# Mutating a minibinder against signal peptidase I

The surface this binder covers is a stretch of loop rich in aromatic side chains, together with neighboring strands that carry both positive and negative charges. It belongs to a signal peptidase I from Actinomycetes, and the sequence may represent just one domain. The 87-residue minibinder meets it mainly through its third and fourth helices.

Target sequence: MRLLDHPRVSTGNAGDGQFDAHRGWFIGPYWAQDAGLRSTKDIEVKWSSHVAGAERAPAAAYQNFVSLAVLVTGTFRFTFPGEALDEVLLRERGDYVIYGPEVPHSWKAVEDSIVITVRWPG

Starting binder: QNPFFDEEEVLAFFIDDEGDGGENMSDEQQKEFFEYSVSRLRLMVENGASEKDLNAAFEFFAKYLDDDNFDKFRYAFYDFLEILRKR

Here is the predicted structure of the unmutated complex.
Amino acid sequence: MRLLDHPRVSTGNAGDGQFDAHRGWFIGPYWAQDAGLRSTKDIEVKWSSHVAGAERAPAAAYQNFVSLAVLVTGTFRFTFPGEALDEVLLRERGDYVIYGPEVPHSWKAVEDSIVITVRWPG
Amino acid sequence: QNPFFDEEEVLAFFIDDEGDGGENMSDEQQKEFFEYSVSRLRLMVENGASEKDLNAAFEFFAKYLDDDNFDKFRYAFYDFLEILRKR
Repeated sequence: MRLLDHPRVSTGNAGDGQFDAHRGWFIGPYWAQDAGLRSTKDIEVKWSSHVAGAERAPAAAYQNFVSLAVLVTGTFRFTFPGEALDEVLLRERGDYVIYGPEVPHSWKAVEDSIVITVRWPG
Repeated sequence: QNPFFDEEEVLAFFIDDEGDGGENMSDEQQKEFFEYSVSRLRLMVENGASEKDLNAAFEFFAKYLDDDNFDKFRYAFYDFLEILRKR
């Protein structure tokens, strides 16, 4: 994708290697001012690729943030320990799960998967 | 030169320690490395380091953290950036 030289419009690829040091978090408060609109404290956005079998364990919980995960491709499973819920399976493009602050969660890529994660104050 | 830590010393002590097979750390070693990393960023903030230097330090430490500690570290880093930006 060709980079634009424009003061109010920019473009890029969320999977670009420049975001690897932040593990795919390409929008958020930890980007310097020269990242322009990507540097913001209002929201965080992550693009992540997971090989089949990759998982997040142990379960995590985040204070003060609503979290959204949207499946771009693949099959991705969330679990919510301590909640009276069966696992949530994201299996079609666009399937999502959204969960509130302080909700413990874990996940597993059932097959090679790409997920967009968005977090904002809740 | 970063007066708050030397990257080569960090790698030698935590990452490239002899007999450990390179970059693999136990859960206990990960926790120790995480705590050290946070302490270094805190010192940088307390001593007036630039946002650019703090980000470079974040990127260095982040390479070696497991997923769980990376998430904690990311929010710690955000808190430190807020402190710097309010000065």

All structures here are computed, and every verdict on binding comes from a prediction about the interface, not a measurement. Each candidate is compared with the parent sequence, the best design up to that point. Mutations are always in the binder.

## Ala62 to Asp, Asp67 to Glu, Tyr78 to Glu

The backbone of Ala62 hydrogen-bonds to the target's Arg23, and Asp67 forms a salt bridge with that same arginine. Tyr78 rests against target Pro29 and Lys41. Predicted affinity decreases sharply, and no reliable bound structure emerges. Added negative charge may be responsible, but the three effects cannot be separated.

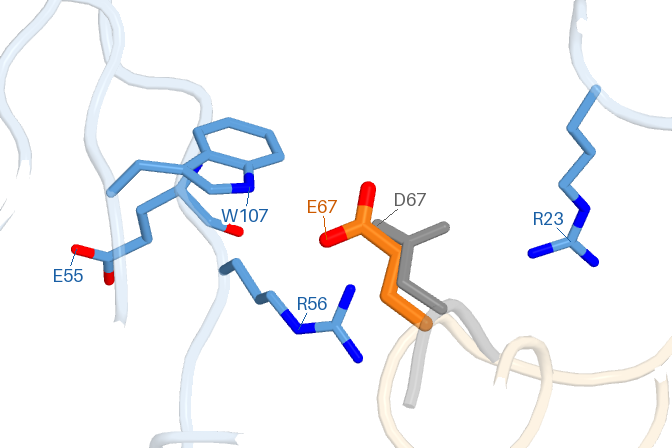
Asp67 to Glu, overlaid on the parent's pose near target Arg23 and Arg56, with the old side chain gray, the new one orange and target residues blue. Throughout, dashed lines are the polar contacts of just the one model drawn; the discussion ignores those that don't recur across predictions.

## Phe70 to Ala

Phe70, on the fourth helix, lies against target His22 and Arg23. Removing its ring is computed to be highly unfavorable, leaving the binder's placement uncertain. The ring probably anchors the helix to this loop in a way a methyl group cannot.

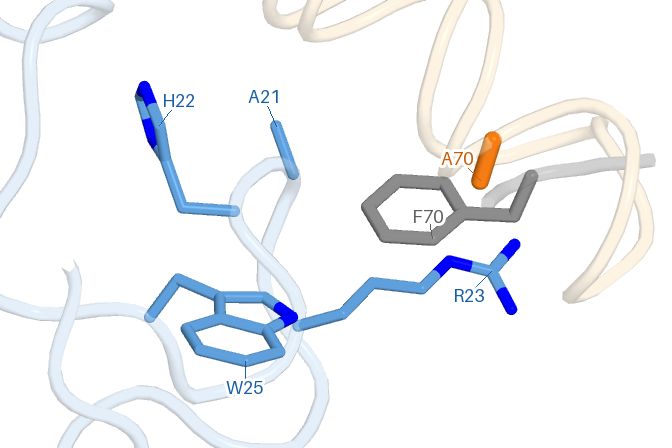
Phe70 to Ala, with target His22, Arg23 and Trp25.

## Glu59 to Lys, Asp66 to Lys, Asp71 to Ser

Glu59 contacts target Ala21 and hydrogen-bonds to His22, while Asp66 only grazes Arg23. Asp71 pairs with target Arg56 and hydrogen-bonds to Tyr62. The set is predicted to diminish binding greatly, with no dependable pose. Trading three acids for two lysines and a serine plausibly clashes with the target's arginines.

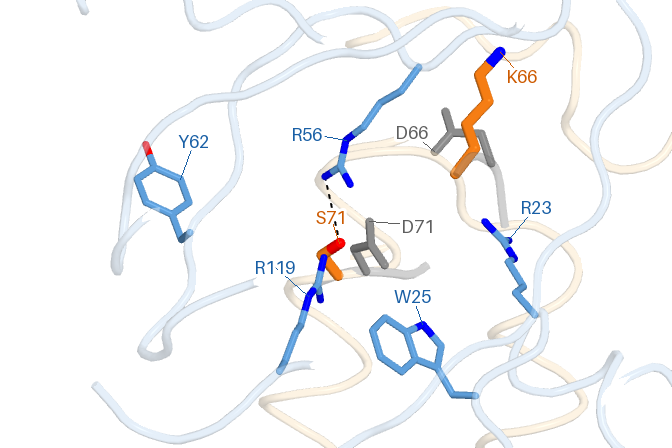
Asp71 to Ser and Asp66 to Lys, with target Arg23, Arg56 and Tyr62.

## Ala62 to Phe, Asp67 to Val, Leu81 to Ala

Ala62 and Asp67 both hold target Arg23, and Leu81, farther along the interface, leans on target Tyr30. Predicted affinity decreases steeply, and the model cannot settle on a complex. Crowding, a lost charge pair or reduced packing could each contribute.

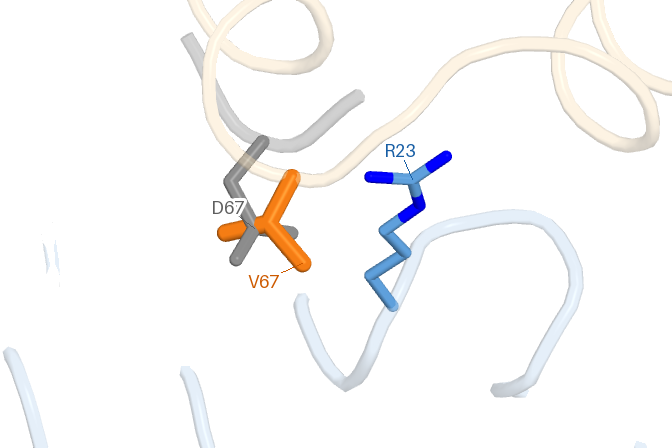
Asp67 to Val, overlaid on the parent's pose beside target Arg23.

## Asp67 to Glu

This candidate lengthens the acid paired with target Arg23 by one carbon. Predicted affinity is essentially unchanged, and the parent sequence stays. Glu67 keeps the salt bridge and also reaches target Lys46. Either acid seems to serve, so this mutation alone does not explain the first candidate's result.

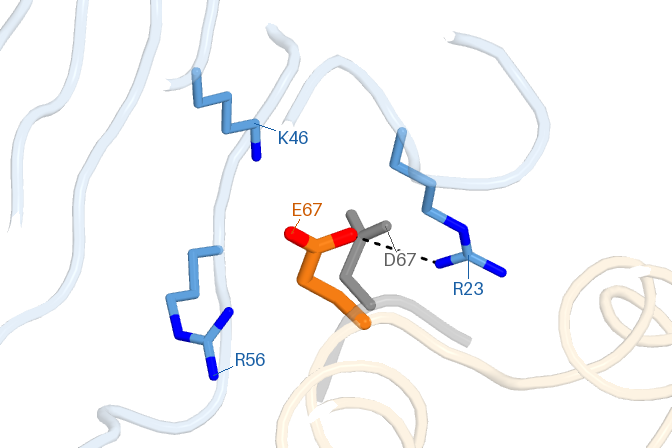
Asp67 to Glu, with target Arg23, Lys46 and Arg56.

## Leu81 to Phe

An aromatic ring replaces the leucine that touches target Tyr30. The swap is computed to be unfavorable. Phe81 sits against target Pro29 instead, and binder Arg85 loses its hydrogen bond to that proline's backbone. Despite new contacts elsewhere, the ring may fit poorly among its present neighbors.

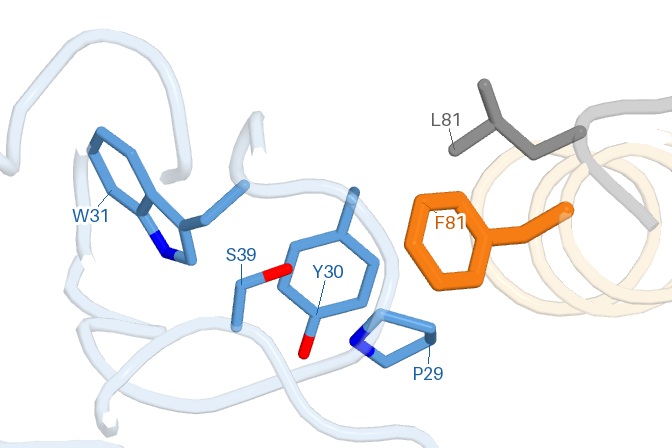
Leu81 to Phe, with target Pro29, Tyr30 and Trp31.

## Ala62 to Lys, Arg74 to Ser, Phe77 to Leu

Ala62 borders target Arg23, and Phe77 touches target Tyr30. Arg74 lies across target Trp25 and Tyr30 and forms a salt bridge with Glu44, close to the like charge of Arg119. Together the mutations are predicted to diminish binding severely, and no trustworthy pose remains. Serine's lack of reach and charge is one possible cause.

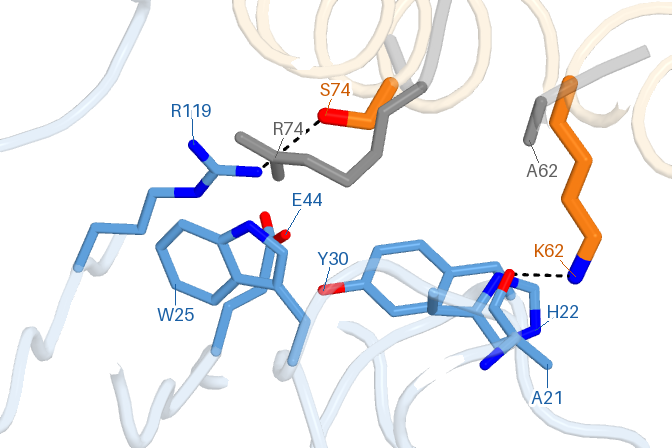
Arg74 to Ser and Ala62 to Lys, with target His22, Trp25, Tyr30 and Glu44.

## Glu59 to Met, Lys63 to Gln, Asp67 to Asn

Glu59 hydrogen-bonds to target His22, Lys63 brushes Arg23, and Asp67 pairs with that arginine. Neutralizing all three is computed to be strongly unfavorable, with the complex left unresolved. The lost salt bridge may matter, though it is not tested alone.

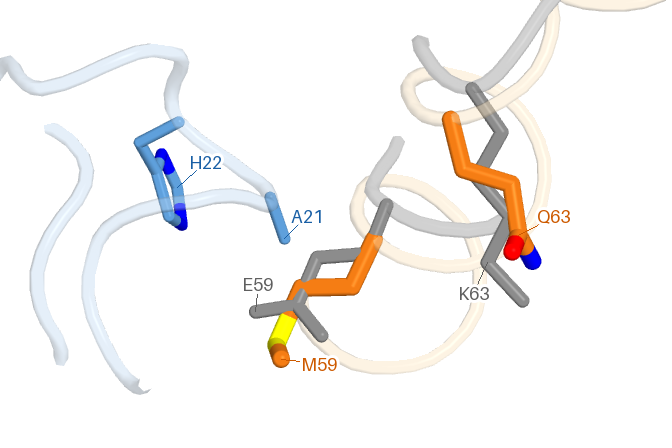
Glu59 to Met and Lys63 to Gln, with target Ala21 and His22.

## Asp71 to Ala

Asp71 engages target Arg56 and Tyr62. With this single mutation, predicted affinity decreases dramatically and the binder has no convincing placement. A carboxylate appears important in this part of the site, where target Arg119 also lies.

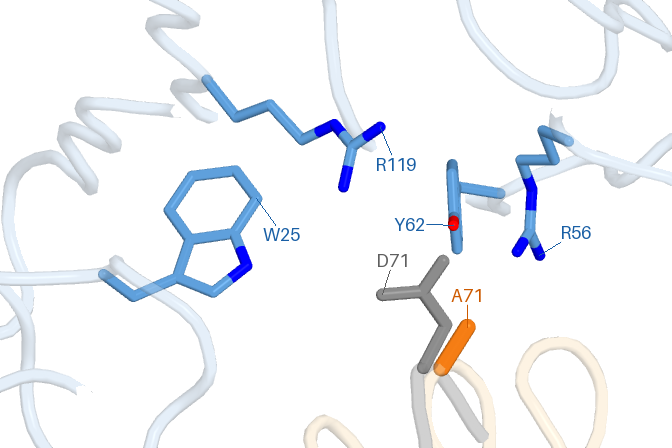
Asp71 to Ala, with target Arg56, Tyr62 and Arg119.

## Arg74 to Met

Arg74 combines packing against target Trp25 and Tyr30 with a salt bridge to Glu44. Methionine is predicted to diminish binding. It still touches both rings but cannot pair with the glutamate, which suggests that a positive charge is worth having even near target Arg119.

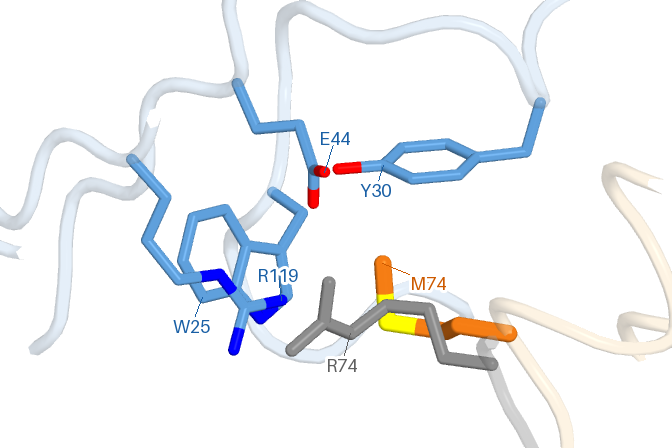
Arg74 to Met, with target Trp25, Tyr30 and Glu44.

## Glu51 to Asp, Phe70 to Asn, Arg74 to Phe

Glu51 skims target Trp31 and Ala32, Phe70 covers His22 and Arg23, and Arg74 pairs with Glu44. This combination is computed to be very unfavorable and yields no credible pose. It removes both the ring at 70 and the charge at 74, consistent with the earlier single mutations.

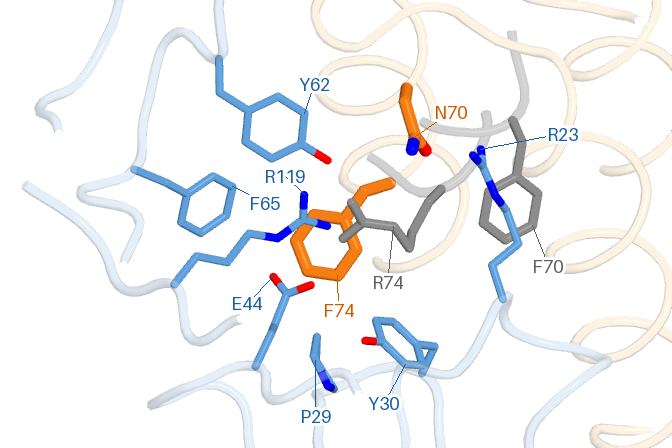
Arg74 to Phe and Phe70 to Asn, with target Arg23, Tyr30 and Glu44.

## Asp71 to Tyr, Tyr75 to Phe, Tyr78 to Val

Asp71 pairs with target Arg56, and Tyr78 touches Pro29 and Lys41. Tyr75 hydrogen-bonds to target Glu44 while resting on Tyr62 and Phe65. Predicted affinity decreases drastically, and the binding mode becomes uncertain. Losing the acid at 71 could be enough, so the other mutations are hard to judge.

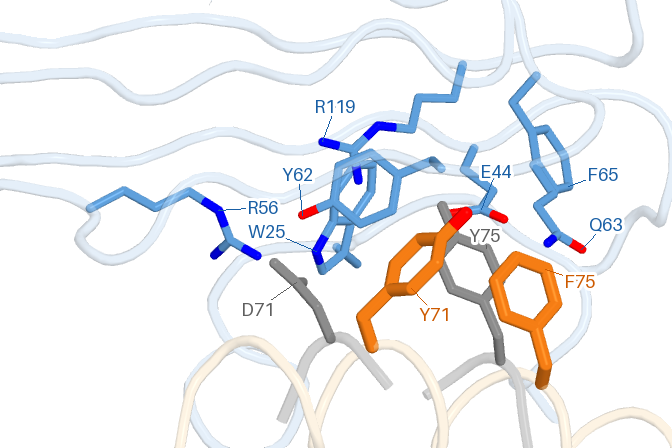
Asp71 to Tyr and Tyr75 to Phe, with target Glu44, Arg56, Tyr62 and Phe65.

## Asp71 to Glu, Arg74 to Lys, Lys86 to Ala

Asp71 and Arg74 pair with target Arg56 and Glu44 respectively, while Lys86 has no lasting target contact. The candidate is predicted to diminish binding. Lys74 keeps the arginine's partners, whereas Glu71 switches to target Arg119 and loses the hydrogen bond to Tyr62. The longer acid may fit less well, but the contacts do not settle the cause.

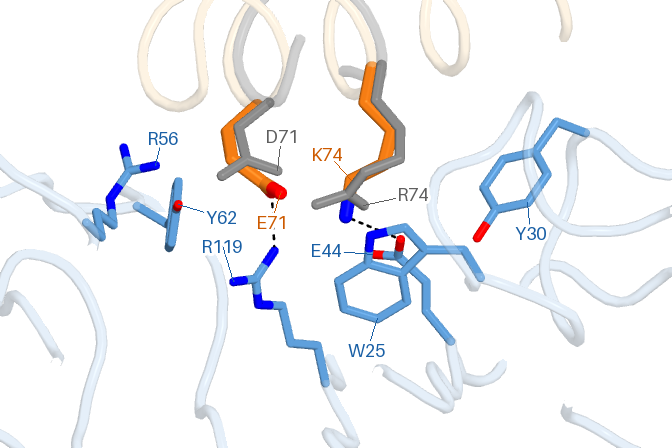
Arg74 to Lys and Asp71 to Glu, with target Glu44, Arg56 and Arg119.

## Leu81 to Met

A flexible chain takes the place of the branched leucine on target Tyr30. Predicted affinity decreases. Met81 makes only glancing contact with the target loop from Pro29 to Ala32, and looser packing probably outweighs the hydrogen bonds gained elsewhere.

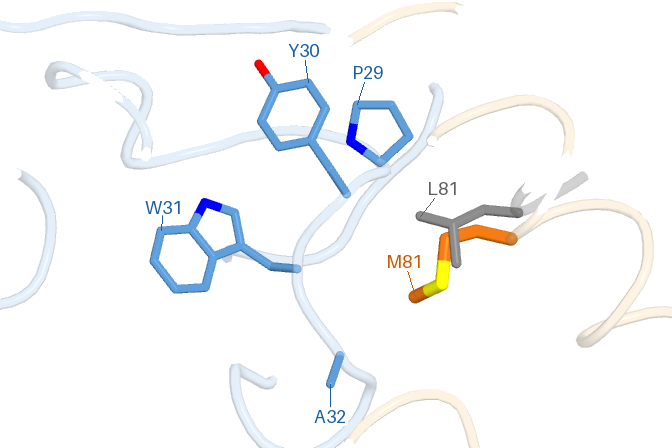
Leu81 to Met, with target Pro29, Tyr30, Trp31 and Ala32.

## Tyr78 to Ala

Tyr78 presents a large ring to target Pro29 and Lys41. Trimming it is predicted to boost binding, and this candidate becomes the parent sequence. Ala78 touches target Pro29 and Tyr30. Binder Leu81 now also reaches target Trp31, and Glu51 and Arg85 gain hydrogen bonds to the target's Gln33 backbone and Ser39, although a couple of other contacts disappear. The smaller residue likely lets the helix settle more snugly against the loop.

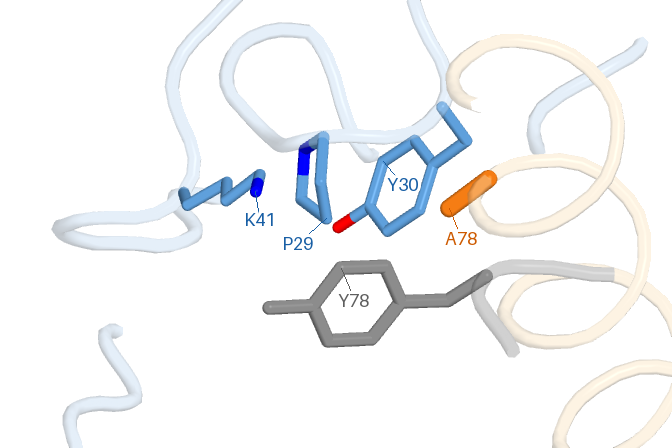
Tyr78 to Ala, with target Pro29, Tyr30 and Lys41.

## Arg85 to Gly

Near the binder's C-terminus, Arg85 touches target Gln33 and hydrogen-bonds to Ser39 and the backbone of Trp31. Glycine is computed to be about neutral, so the parent sequence is retained. Those contacts vanish, as does the bond from binder Glu51 to target Gln33. Such peripheral interactions apparently add little.

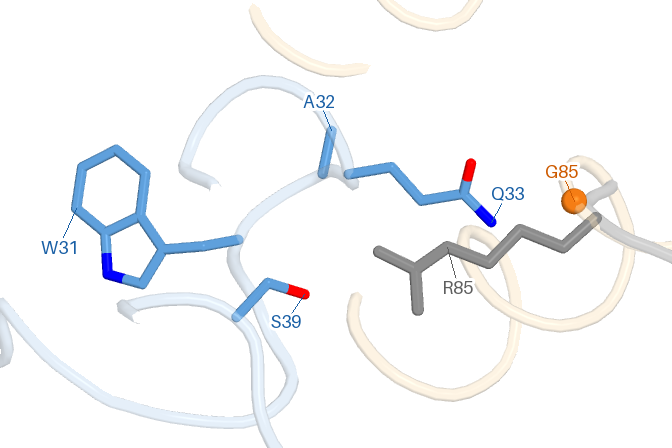
Arg85 to Gly, with target Trp31, Gln33 and Ser39.

## Arg74 to Lys, Phe77 to Gln, Leu81 to Phe

All three residues touch target Tyr30. Arg74 also meets target Trp25 and Glu44, and Leu81 meets Trp31. Predicted affinity increases, and the three mutations join Ala78 in the parent sequence.

Lys74 and Gln77 preserve their predecessors' contacts, while Phe81 spans target Tyr30, Trp31 and Ala32. Target Arg119 gains a salt bridge from binder Asp71 and a hydrogen bond from Tyr75. Phe81 was computed to be unfavorable with Tyr78 present, so Ala78 may have made room for it, but no single mutation can take the credit.

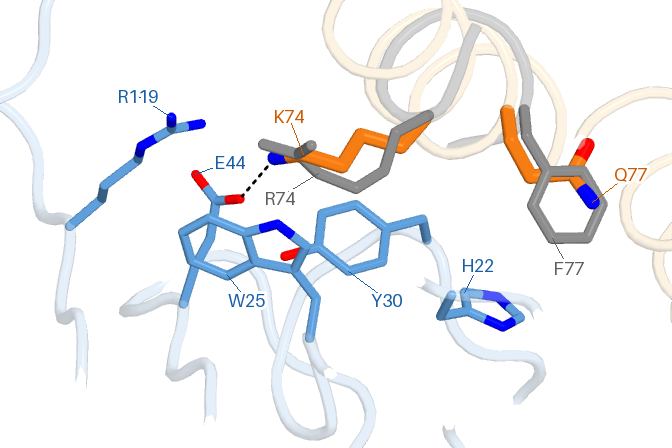
Arg74 to Lys and Phe77 to Gln, with target Trp25, Tyr30, Glu44 and Arg119.

## Glu51 to Lys, Leu65 to Met, Tyr75 to Gln

Glu51 contacts target Ala32 and Gln33, and the backbone of Leu65 hydrogen-bonds to Arg23. Tyr75 rests on target Phe65 and hydrogen-bonds to Glu44 and Arg119. These changes are predicted to diminish binding substantially, leaving no reliable complex. Losing the well-connected tyrosine is a plausible cause, though the other mutations may contribute.

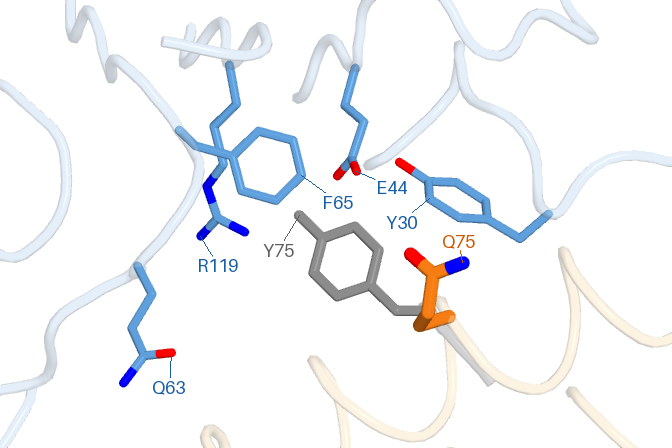
Tyr75 to Gln, with target Glu44, Phe65 and Arg119.

## The final design and what the target wants

The best design carries Arg74 to Lys, Phe77 to Gln, Tyr78 to Ala and Leu81 to Phe. Its interface is modelled with confidence, and its predicted affinity is far above that of the starting binder.

Final binder: QNPFFDEEEVLAFFIDDEGDGGENMSDEQQKEFFEYSVSRLRLMVENGASEKDLNAAFEFFAKYLDDDNFDKFKYAQADFFEILRKR

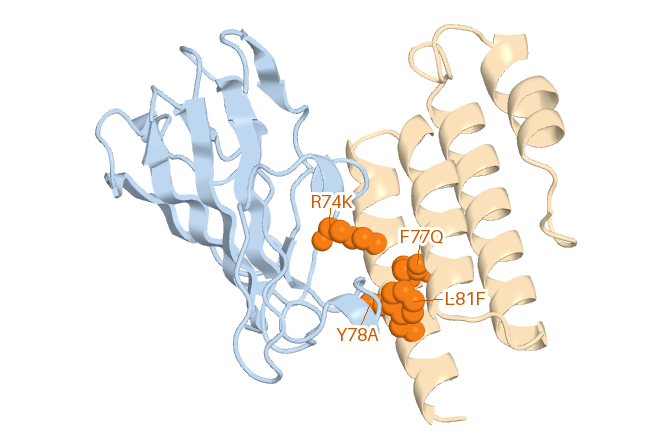
The final complex, with the target pale blue, the binder pale orange and the mutated side chains as orange spheres.

The predictions favor an interface built around the binder's fourth helix. Position 70 wants a ring against target His22 and Arg23, and position 71 an aspartate facing target Arg56 or Arg119. Position 74 favors a long, positive side chain that crosses target Trp25 and Tyr30 to reach Glu44. Either acid suits position 67 beside target Arg23. Tyr75 looks worth keeping, though it is never mutated alone.

Along the target loop from Pro29 to Ala32, the predictions favor a small residue at 78, with Phe81 doing well in the company of Ala78, Lys74 and Gln77. Arg85 appears dispensable. They argue against shrinking Phe70, removing the charge at 71 or 74, and putting methionine or phenylalanine at 81 while the bulky Tyr78 remains.